An arginine in an exposed loop, flanked by more arginines, marks this site on a DUF385 domain-containing protein from Solirubrobacter. The binder is an antibody Fv, numbered sequentially along each chain. All structures here are modelled, and every outcome rests on computed assessments of the interface rather than measured affinity.

Target: MLMRRVVNPVMDRLLRSRFHALAGRHTVLLEVRGRRSGRVFRVPVTALPGERAGELIVRSRPGRTWWRNLRGGAPVGVWIGGSRRTGVGTVRGDDQDPCVSLRFE

Starting design: VH: EVQLVESGGGLVQPKGSLKLSCATSGFTFSDYTMHWVRQAPGKDLEWVARIDNEDNNYATYYAASVKDRITISRDDSQSMLYLEMNSLRSEDTAMYYCVREYPVDDDGELDFWGQGTTLTVSS VL: EIQMTQTTSSLSASLGDRVTISCRASQDINNYLNWYQQQPDGAVKLLIYYTDSLQSGVPSRFSGSGSGTDYSLTITNLEQEDIATYFCQQARSDPWTFGGGTKLEIK

Here is the predicted structure of the unmutated complex.
């Protein structure tokens, strides 16, 4: 069974507020610039600590394509704990098991 | 449940004006880019206009065939999309669809379509 | 503006068949190609986005493929509910454009 995180506008507002803890311990909100349009997109994801300090790792389910906006490395905004930080998102893994490394500035 | 319900179609004289509405529910309207797509009888689907969400400054884009005669607008507080049409011509006769763009991956997919409302411009 | 061509305007097939519907762009669209199903009553739904990604709730007997200017929608094990018109759409550049549609009929 494919488990998907669908875009949830209530979740978006919750993750950007001081009440973010109601959304879950590891859920963060990514702000990604679209590779096709240049528009800003917001993606709620589960981000877990990586091997290096200051790194978060996000896995995407097969069939989702939002991570393609980060191929070759791209700036991201990340809302953590109600605060926005900036960093770089980098795609790792193959198209069947994509993984995004988030490293902050 | 996502719903998009168009209204305001009907019979209009050439050079007349009409305003189409789309009432939306079941999703947070203000987070979505919204579109109008039309289909003349027996013809292809034709993209008409879009209006971006607040995060993208409500930017608007129009097909060349309707530029300067049509205004797309939205009311986020009422979850409504509008299409104001002026100087109507016979080629504007079509079924008009209110359409939602999926907001997460930037692939341009139109993931929910209304049932449509018909505009007929008499000759 | 990018022109989308579906050279087959109608297609007749039997239940259980495999059919392939083609779509060609006038220039490279870099896989920004979506497929839609329009029912006889006019209802439209998204089937496939970004060439080969299946929309939630769409049966796995639908699949997409292609690159560059040439794209295909494949339907296997045809069912009665698959009687519809199928449209491709490019999202590479404004204005977004649709193919002329391929009407699928079951014999």

That arginine is the target's Arg36. At the start, it and nearby Arg39 form salt bridges with heavy-chain Glu101 and Asp106 in CDR-H3. Each step alters the best design so far and is compared with it.

## Step 1: Leucine and phenylalanine

What do heavy-chain p.Asp107Leu and light-chain p.Tyr32Phe do together?

Result: Predicted binding is greatly reduced, and no reliable pose emerges. Asp107 had a salt bridge to target Arg35 and a hydrogen bond to Thr65, while Tyr32 hydrogen-bonded to Arg35. Neither replacement can make those bonds, which may explain the loss. Both are discarded.

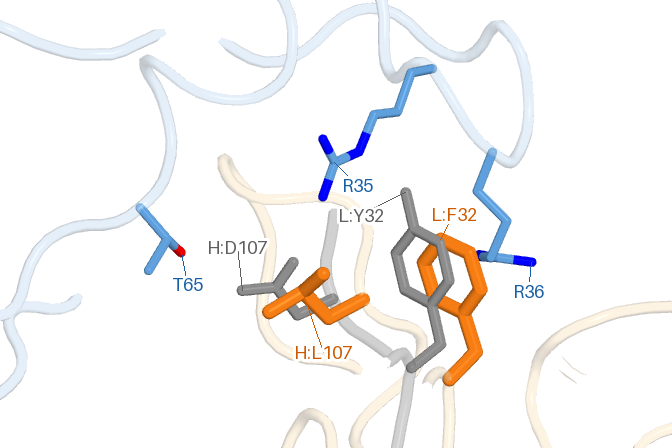
Light-chain p.Tyr32Phe and heavy-chain p.Asp107Leu near target Arg35, Arg36 and Thr65, with old side chains gray, new ones orange and target residues blue. Dashes in these pictures mark polar contacts in a single prediction; some don't hold up in repeat predictions, and the text doesn't count them.

## Step 2: Amide and indole

How do heavy-chain p.Asp52Asn and p.Tyr102Trp fare?

Result: Predicted binding is essentially unchanged. In CDR-H2, Asn52 replaces a salt bridge to target Arg39 with a hydrogen bond. Trp102 trades a hydrogen bond to Arg64 for packing against Arg5 and Val6. The exchanges may balance; neither is kept.

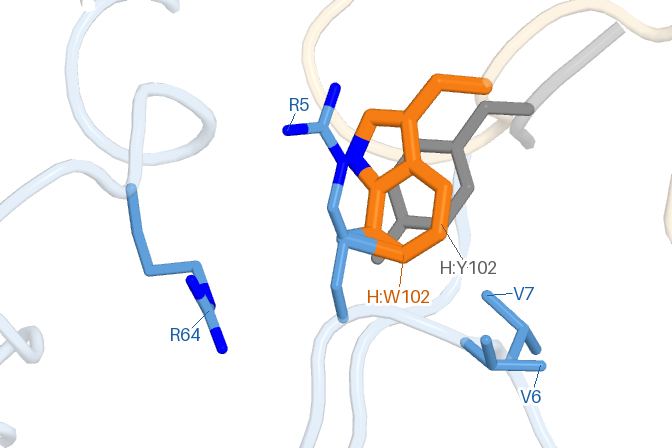
Heavy-chain p.Tyr102Trp with target Arg5, Val6, Val7 and Arg64.

## Step 3: A ring in CDR-H3

What follows from heavy-chain p.Val104Phe?

Result: The modelled interface improves, and the mutation is kept. Valine packed against target Val43 and Trp66; phenylalanine only grazes Arg4, Phe41, Arg42 and Trp66. The gain may be indirect: heavy-chain Tyr102, Asp105 and Glu109 now engage Arg4, although hydrogen bonds to Arg64 and Arg35 disappear.

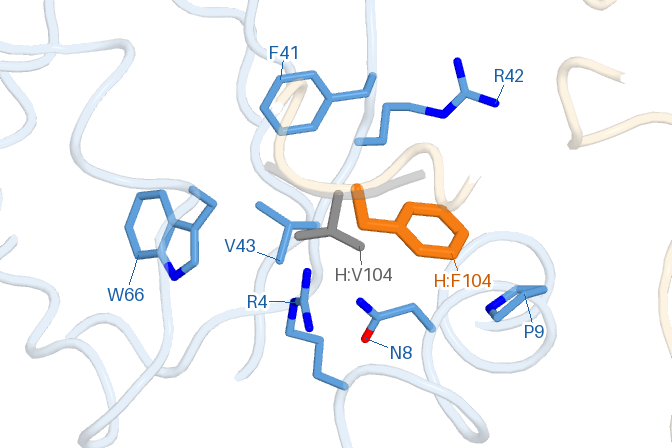
Heavy-chain p.Val104Phe with target Arg4, Phe41, Arg42, Val43 and Trp66.

## Step 4: Two hydrophobic residues

What happens with heavy-chain p.Arg50Val and p.Asn56Phe?

Result: The design is far less likely to bind, by the model, which finds no convincing pose. Valine removes a positive charge near target Arg39, but phenylalanine cannot reproduce Asn56's hydrogen bond to the Val40 backbone. Ring bulk or lost support from Arg50 could be responsible. Both are dropped.

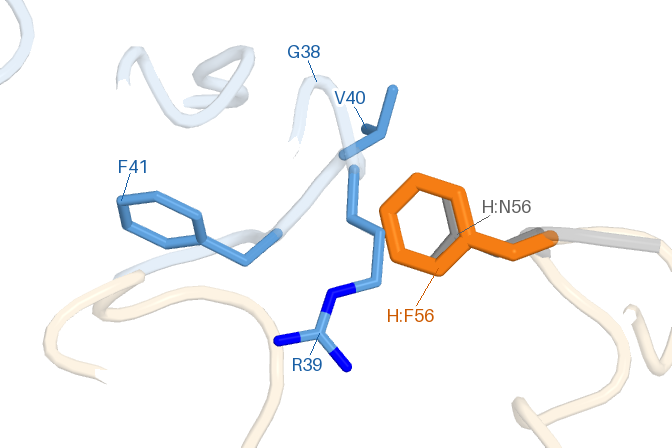
Heavy-chain p.Asn56Phe, overlaid on the earlier pose, near target Arg39, Val40 and Phe41.

## Step 5: A branched side chain

How does heavy-chain p.Phe104Ile compare?

Result: It is expected to reduce affinity, so phenylalanine stays. Isoleucine packs against target Val43 and Trp66, as valine did, replacing the ring's glancing contacts. This position seems to prefer an aromatic to a branched side chain, though direct contacts do not show why.

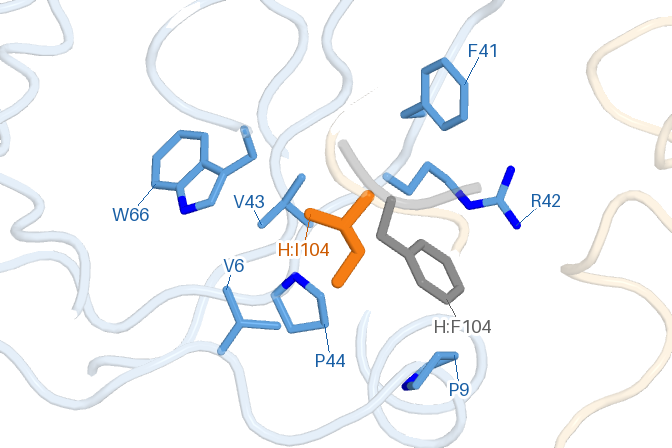
Heavy-chain p.Phe104Ile with target Phe41, Val43 and Trp66.

## Step 6: Glutamate and methionine

What comes of heavy-chain p.Asn56Glu with light-chain p.Leu54Met?

Result: The pair is predicted to be harmless, without benefit, and is set aside. Glu56 still packs against target Arg39 but loses the Val40 hydrogen bond, suggesting that bond is dispensable. Light-chain position 54 has no lasting target contact either way.

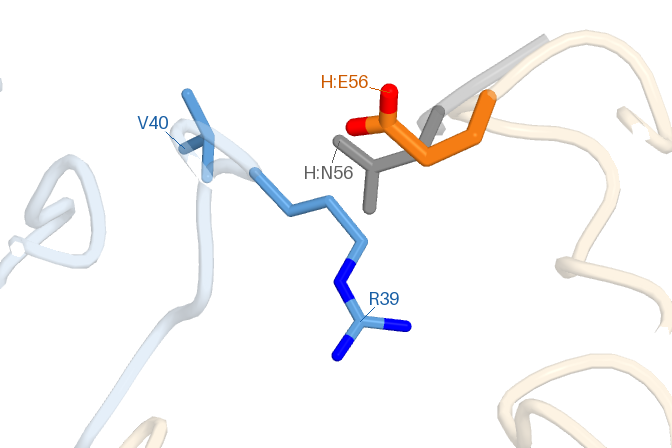
Heavy-chain p.Asn56Glu beside target Arg39 and Val40.

## Step 7: Glycine and phenylalanine

What is the effect of heavy-chain p.Asp106Gly and light-chain p.Ser56Phe?

Result: The modelled interface deteriorates sharply, leaving no dependable pose, and both are rejected. Asp106 bridged target Arg36 and Arg39 and accepted hydrogen bonds from the backbone of Arg35 through Ser37. Ser56 only brushed Met1 and Leu2, making the missing carboxylate the likelier cause.

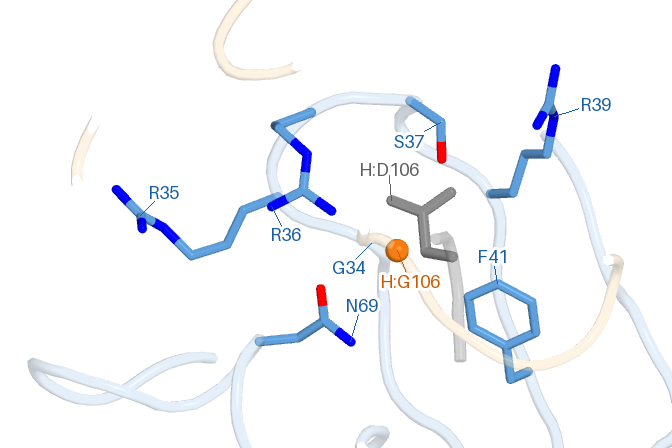
Heavy-chain p.Asp106Gly at the target loop spanning Gly34 to Arg39.

## Step 8: CDR-H1 and the framework

How does the design respond to heavy-chain p.Thr28Ile and light-chain p.Tyr49His?

Result: Predicted binding is improved, and both are carried forward. Thr28 packed against target Pro9; isoleucine lightly touches Arg13. Framework Tyr49 hydrogen-bonded to Arg4; histidine just reaches Thr65. Heavy-chain contacts with Arg4 also vanish, so the contacts do not explain this gain.

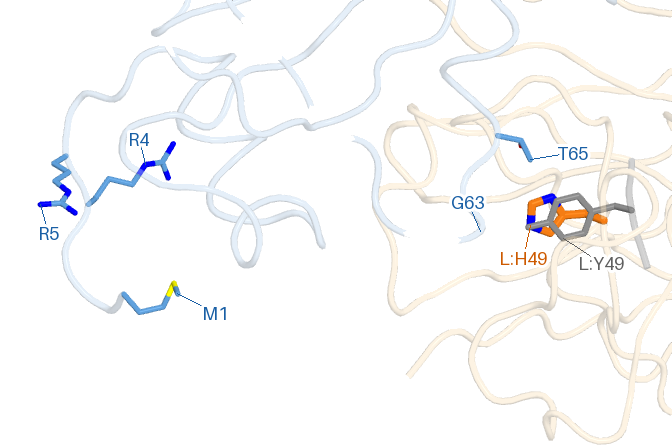
Light-chain p.Tyr49His with target Arg4, Gly63 and Thr65.

## Step 9: Histidine and tryptophan

Where do heavy-chain p.Tyr32His and p.Asp107Trp lead?

Result: They are predicted to be very harmful, yield no trustworthy pose, and are discarded. This Tyr32 had no stable target contact, whereas Asp107 hydrogen-bonded to target Thr65. As in step 1, replacing that small acid with a hydrophobic residue is a plausible cause.

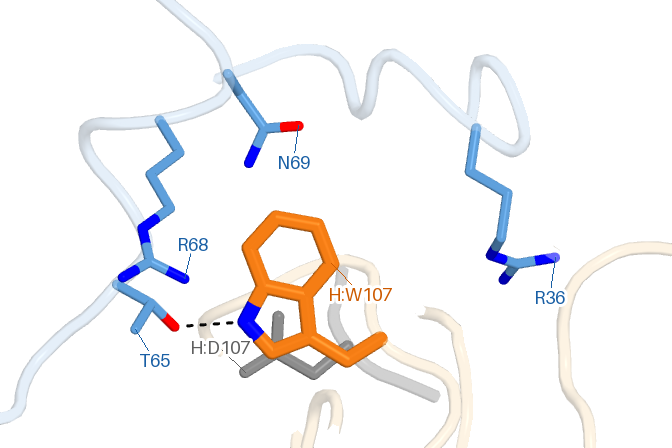
Heavy-chain p.Asp107Trp near target Arg36, Thr65, Arg68 and Asn69.

## Step 10: Two smaller side chains

What about heavy-chain p.Pro103Ala and light-chain p.Tyr50Phe?

Result: Predicted binding stays about level, and neither is adopted. Alanine, like proline, skims target Phe41. Phe50 preserves tyrosine's packing against Thr65 and Arg68, suggesting the hydroxyl adds little.

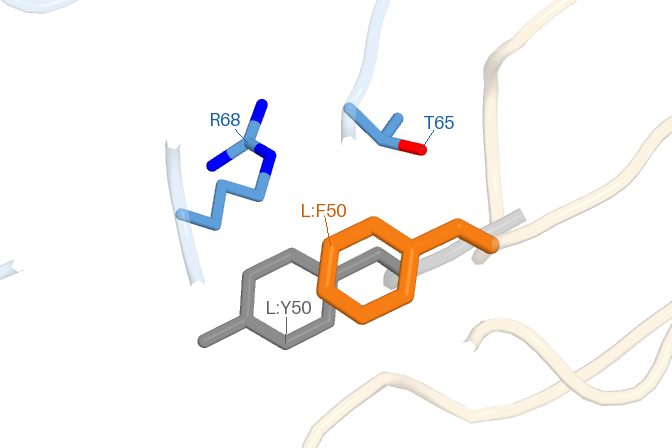
Light-chain p.Tyr50Phe beside target Thr65 and Arg68.

## Step 11: Threonine and methionine

How do heavy-chain p.Pro103Thr and light-chain p.Tyr32Met perform?

Result: The combination is expected to reduce affinity and is dropped. Thr103 still grazes target Phe41, and Met32 still packs against Arg36, but heavy-chain Asp105 loses its packing on Trp66. This step cannot separate the mutations' effects.

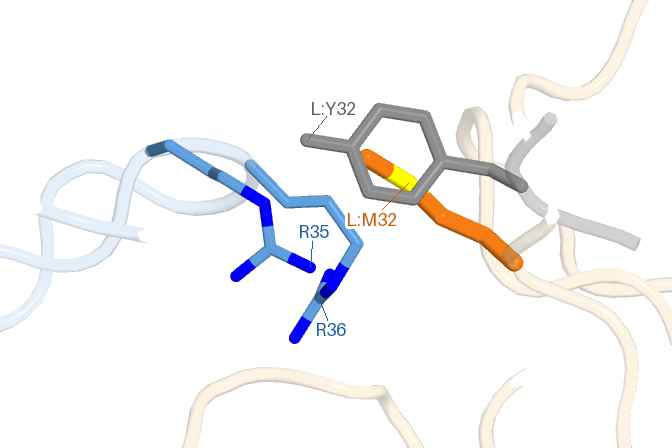
Light-chain p.Tyr32Met beside target Arg35 and Arg36.

## Step 12: Lysine and asparagine

What do heavy-chain p.Arg100Lys and p.Asp106Asn bring?

Result: Predicted binding is severely reduced, with no credible pose, so neither stays. Arg100 had no persistent target contact. Asparagine keeps Asp106's shape but cannot form its salt bridges to target Arg36 and Arg39, suggesting that charge matters here.

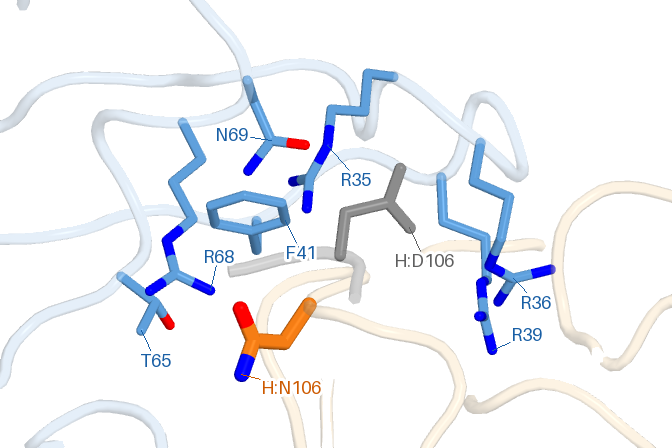
Heavy-chain p.Asp106Asn near target Arg35, Arg36, Arg39 and Phe41.

## Step 13: Methionine in CDR-L1

What does light-chain p.Tyr32Met do alone?

Result: The modelled interface deteriorates, and tyrosine is retained. Methionine packs against target Arg36, but light-chain Ala91 loses its backbone hydrogen bond to that arginine, and new contacts with Arg35 apparently fail to compensate. A flat ring may hold Arg36 better, which could also account for step 11.

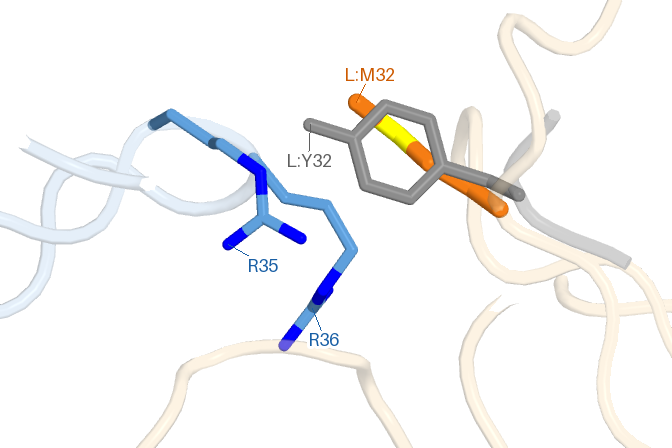
Light-chain p.Tyr32Met with target Arg35 and Arg36.

## Step 14: Isoleucine and glycine

What changes with heavy-chain p.Asp106Ile and light-chain p.Ser53Gly?

Result: By the model, binding becomes much less likely and the pose uncertain. Isoleucine cannot supply Asp106's polar bonds to the target's arginine loop, and glycine removes the Ser53 hydroxyl that bonded to the Gly63 backbone. Both are rejected.

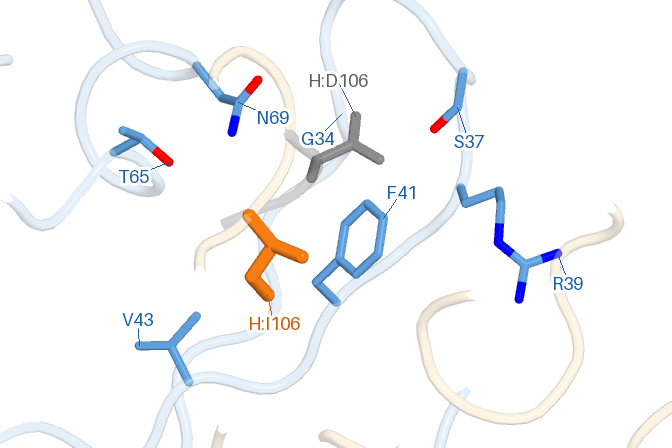
Heavy-chain p.Asp106Ile near target Gly34, Ser37, Arg39 and Phe41.

## Step 15: Aspartate and tyrosine

How do heavy-chain p.Pro103Asp and p.Asp111Tyr affect the complex?

Result: They are expected to enhance affinity greatly, and both are kept. Where proline skimmed target Phe41, Asp103 forms a salt bridge with Arg64 and a hydrogen bond to the Thr65 backbone. The pose shifts, easing repulsion between heavy-chain Arg50 and target Arg39, while heavy-chain Asp52 and Glu101 lose salt bridges to Arg39 and Arg36, respectively. Asp103 looks the likelier contributor, but Tyr111, without steady target contact, could act indirectly.

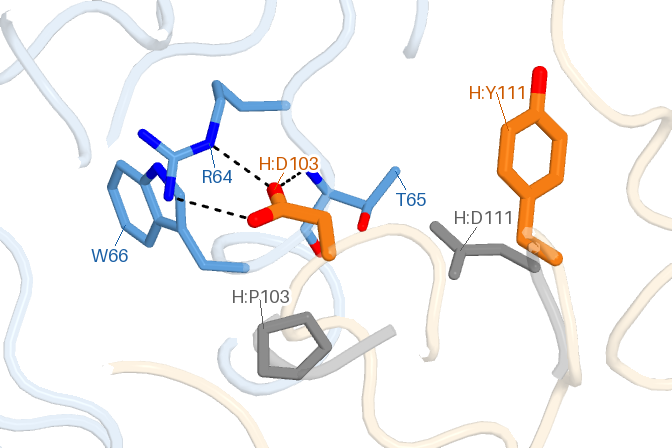
Heavy-chain p.Pro103Asp and p.Asp111Tyr with target Arg64, Thr65 and Trp66, the old binder overlaid on the new pose.

## Step 16: Serine and proline

What follows heavy-chain p.Asp103Ser and p.Gly108Pro?

Result: The pair is predicted to be highly harmful, gives no reliable pose, and is discarded. Serine cannot keep the salt bridge to target Arg64. Proline might also distort CDR-H3 where flexible Gly108 lay lightly against Arg36.

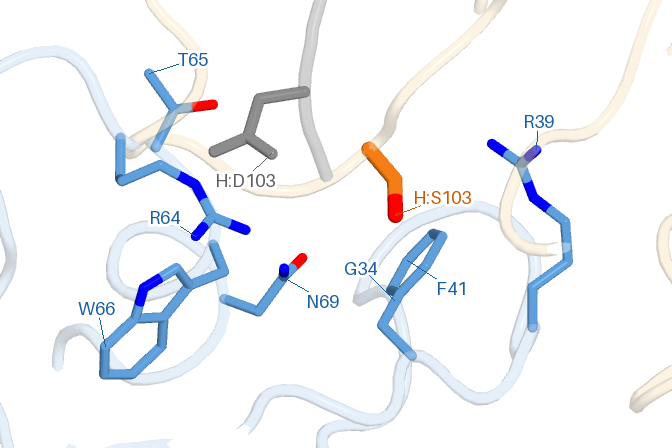
Heavy-chain p.Asp103Ser, overlaid on the earlier pose, near target Arg64, Thr65 and Trp66.

## The resulting design

The best design overall comes from step 15, and its predicted binding is far better than at the start. It carries heavy-chain p.Thr28Ile, p.Pro103Asp, p.Val104Phe and p.Asp111Tyr, plus light-chain p.Tyr49His.

Final design: VH: EVQLVESGGGLVQPKGSLKLSCATSGFIFSDYTMHWVRQAPGKDLEWVARIDNEDNNYATYYAASVKDRITISRDDSQSMLYLEMNSLRSEDTAMYYCVREYDFDDDGELYFWGQGTTLTVSS VL: EIQMTQTTSSLSASLGDRVTISCRASQDINNYLNWYQQQPDGAVKLLIHYTDSLQSGVPSRFSGSGSGTDYSLTITNLEQEDIATYFCQQARSDPWTFGGGTKLEIK

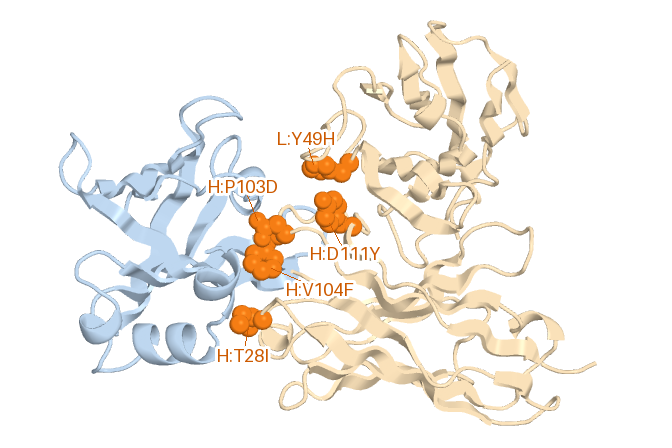
The whole final complex, target pale blue and binder pale orange, with side chains that differ from the start as orange spheres.

## What this target wants

The predictions favor an acidic CDR-H3 facing the target's arginines. In the final model, heavy-chain Asp106 grips the Arg36 loop and Arg39, Asp103 pairs with Arg64, and Asp107 with Arg35 and Arg68. Heavy-chain Glu101 and Asp55 add salt bridges to Arg39 and Arg42.

Aromatic residues are favored at heavy-chain 104, against target Phe41, Val43 and Trp66, and at light-chain 32, against Arg36. Light-chain 50 appears to accept either tyrosine or phenylalanine.

The predictions argue against branched aliphatic residues at heavy-chain 104, methionine at light-chain 32, and combining valine at heavy-chain 50 with phenylalanine at 56. Above all, they favor keeping the aspartates at heavy-chain 103, 106 and 107: every variant removing one lost its modelled pose, although each also carried another mutation.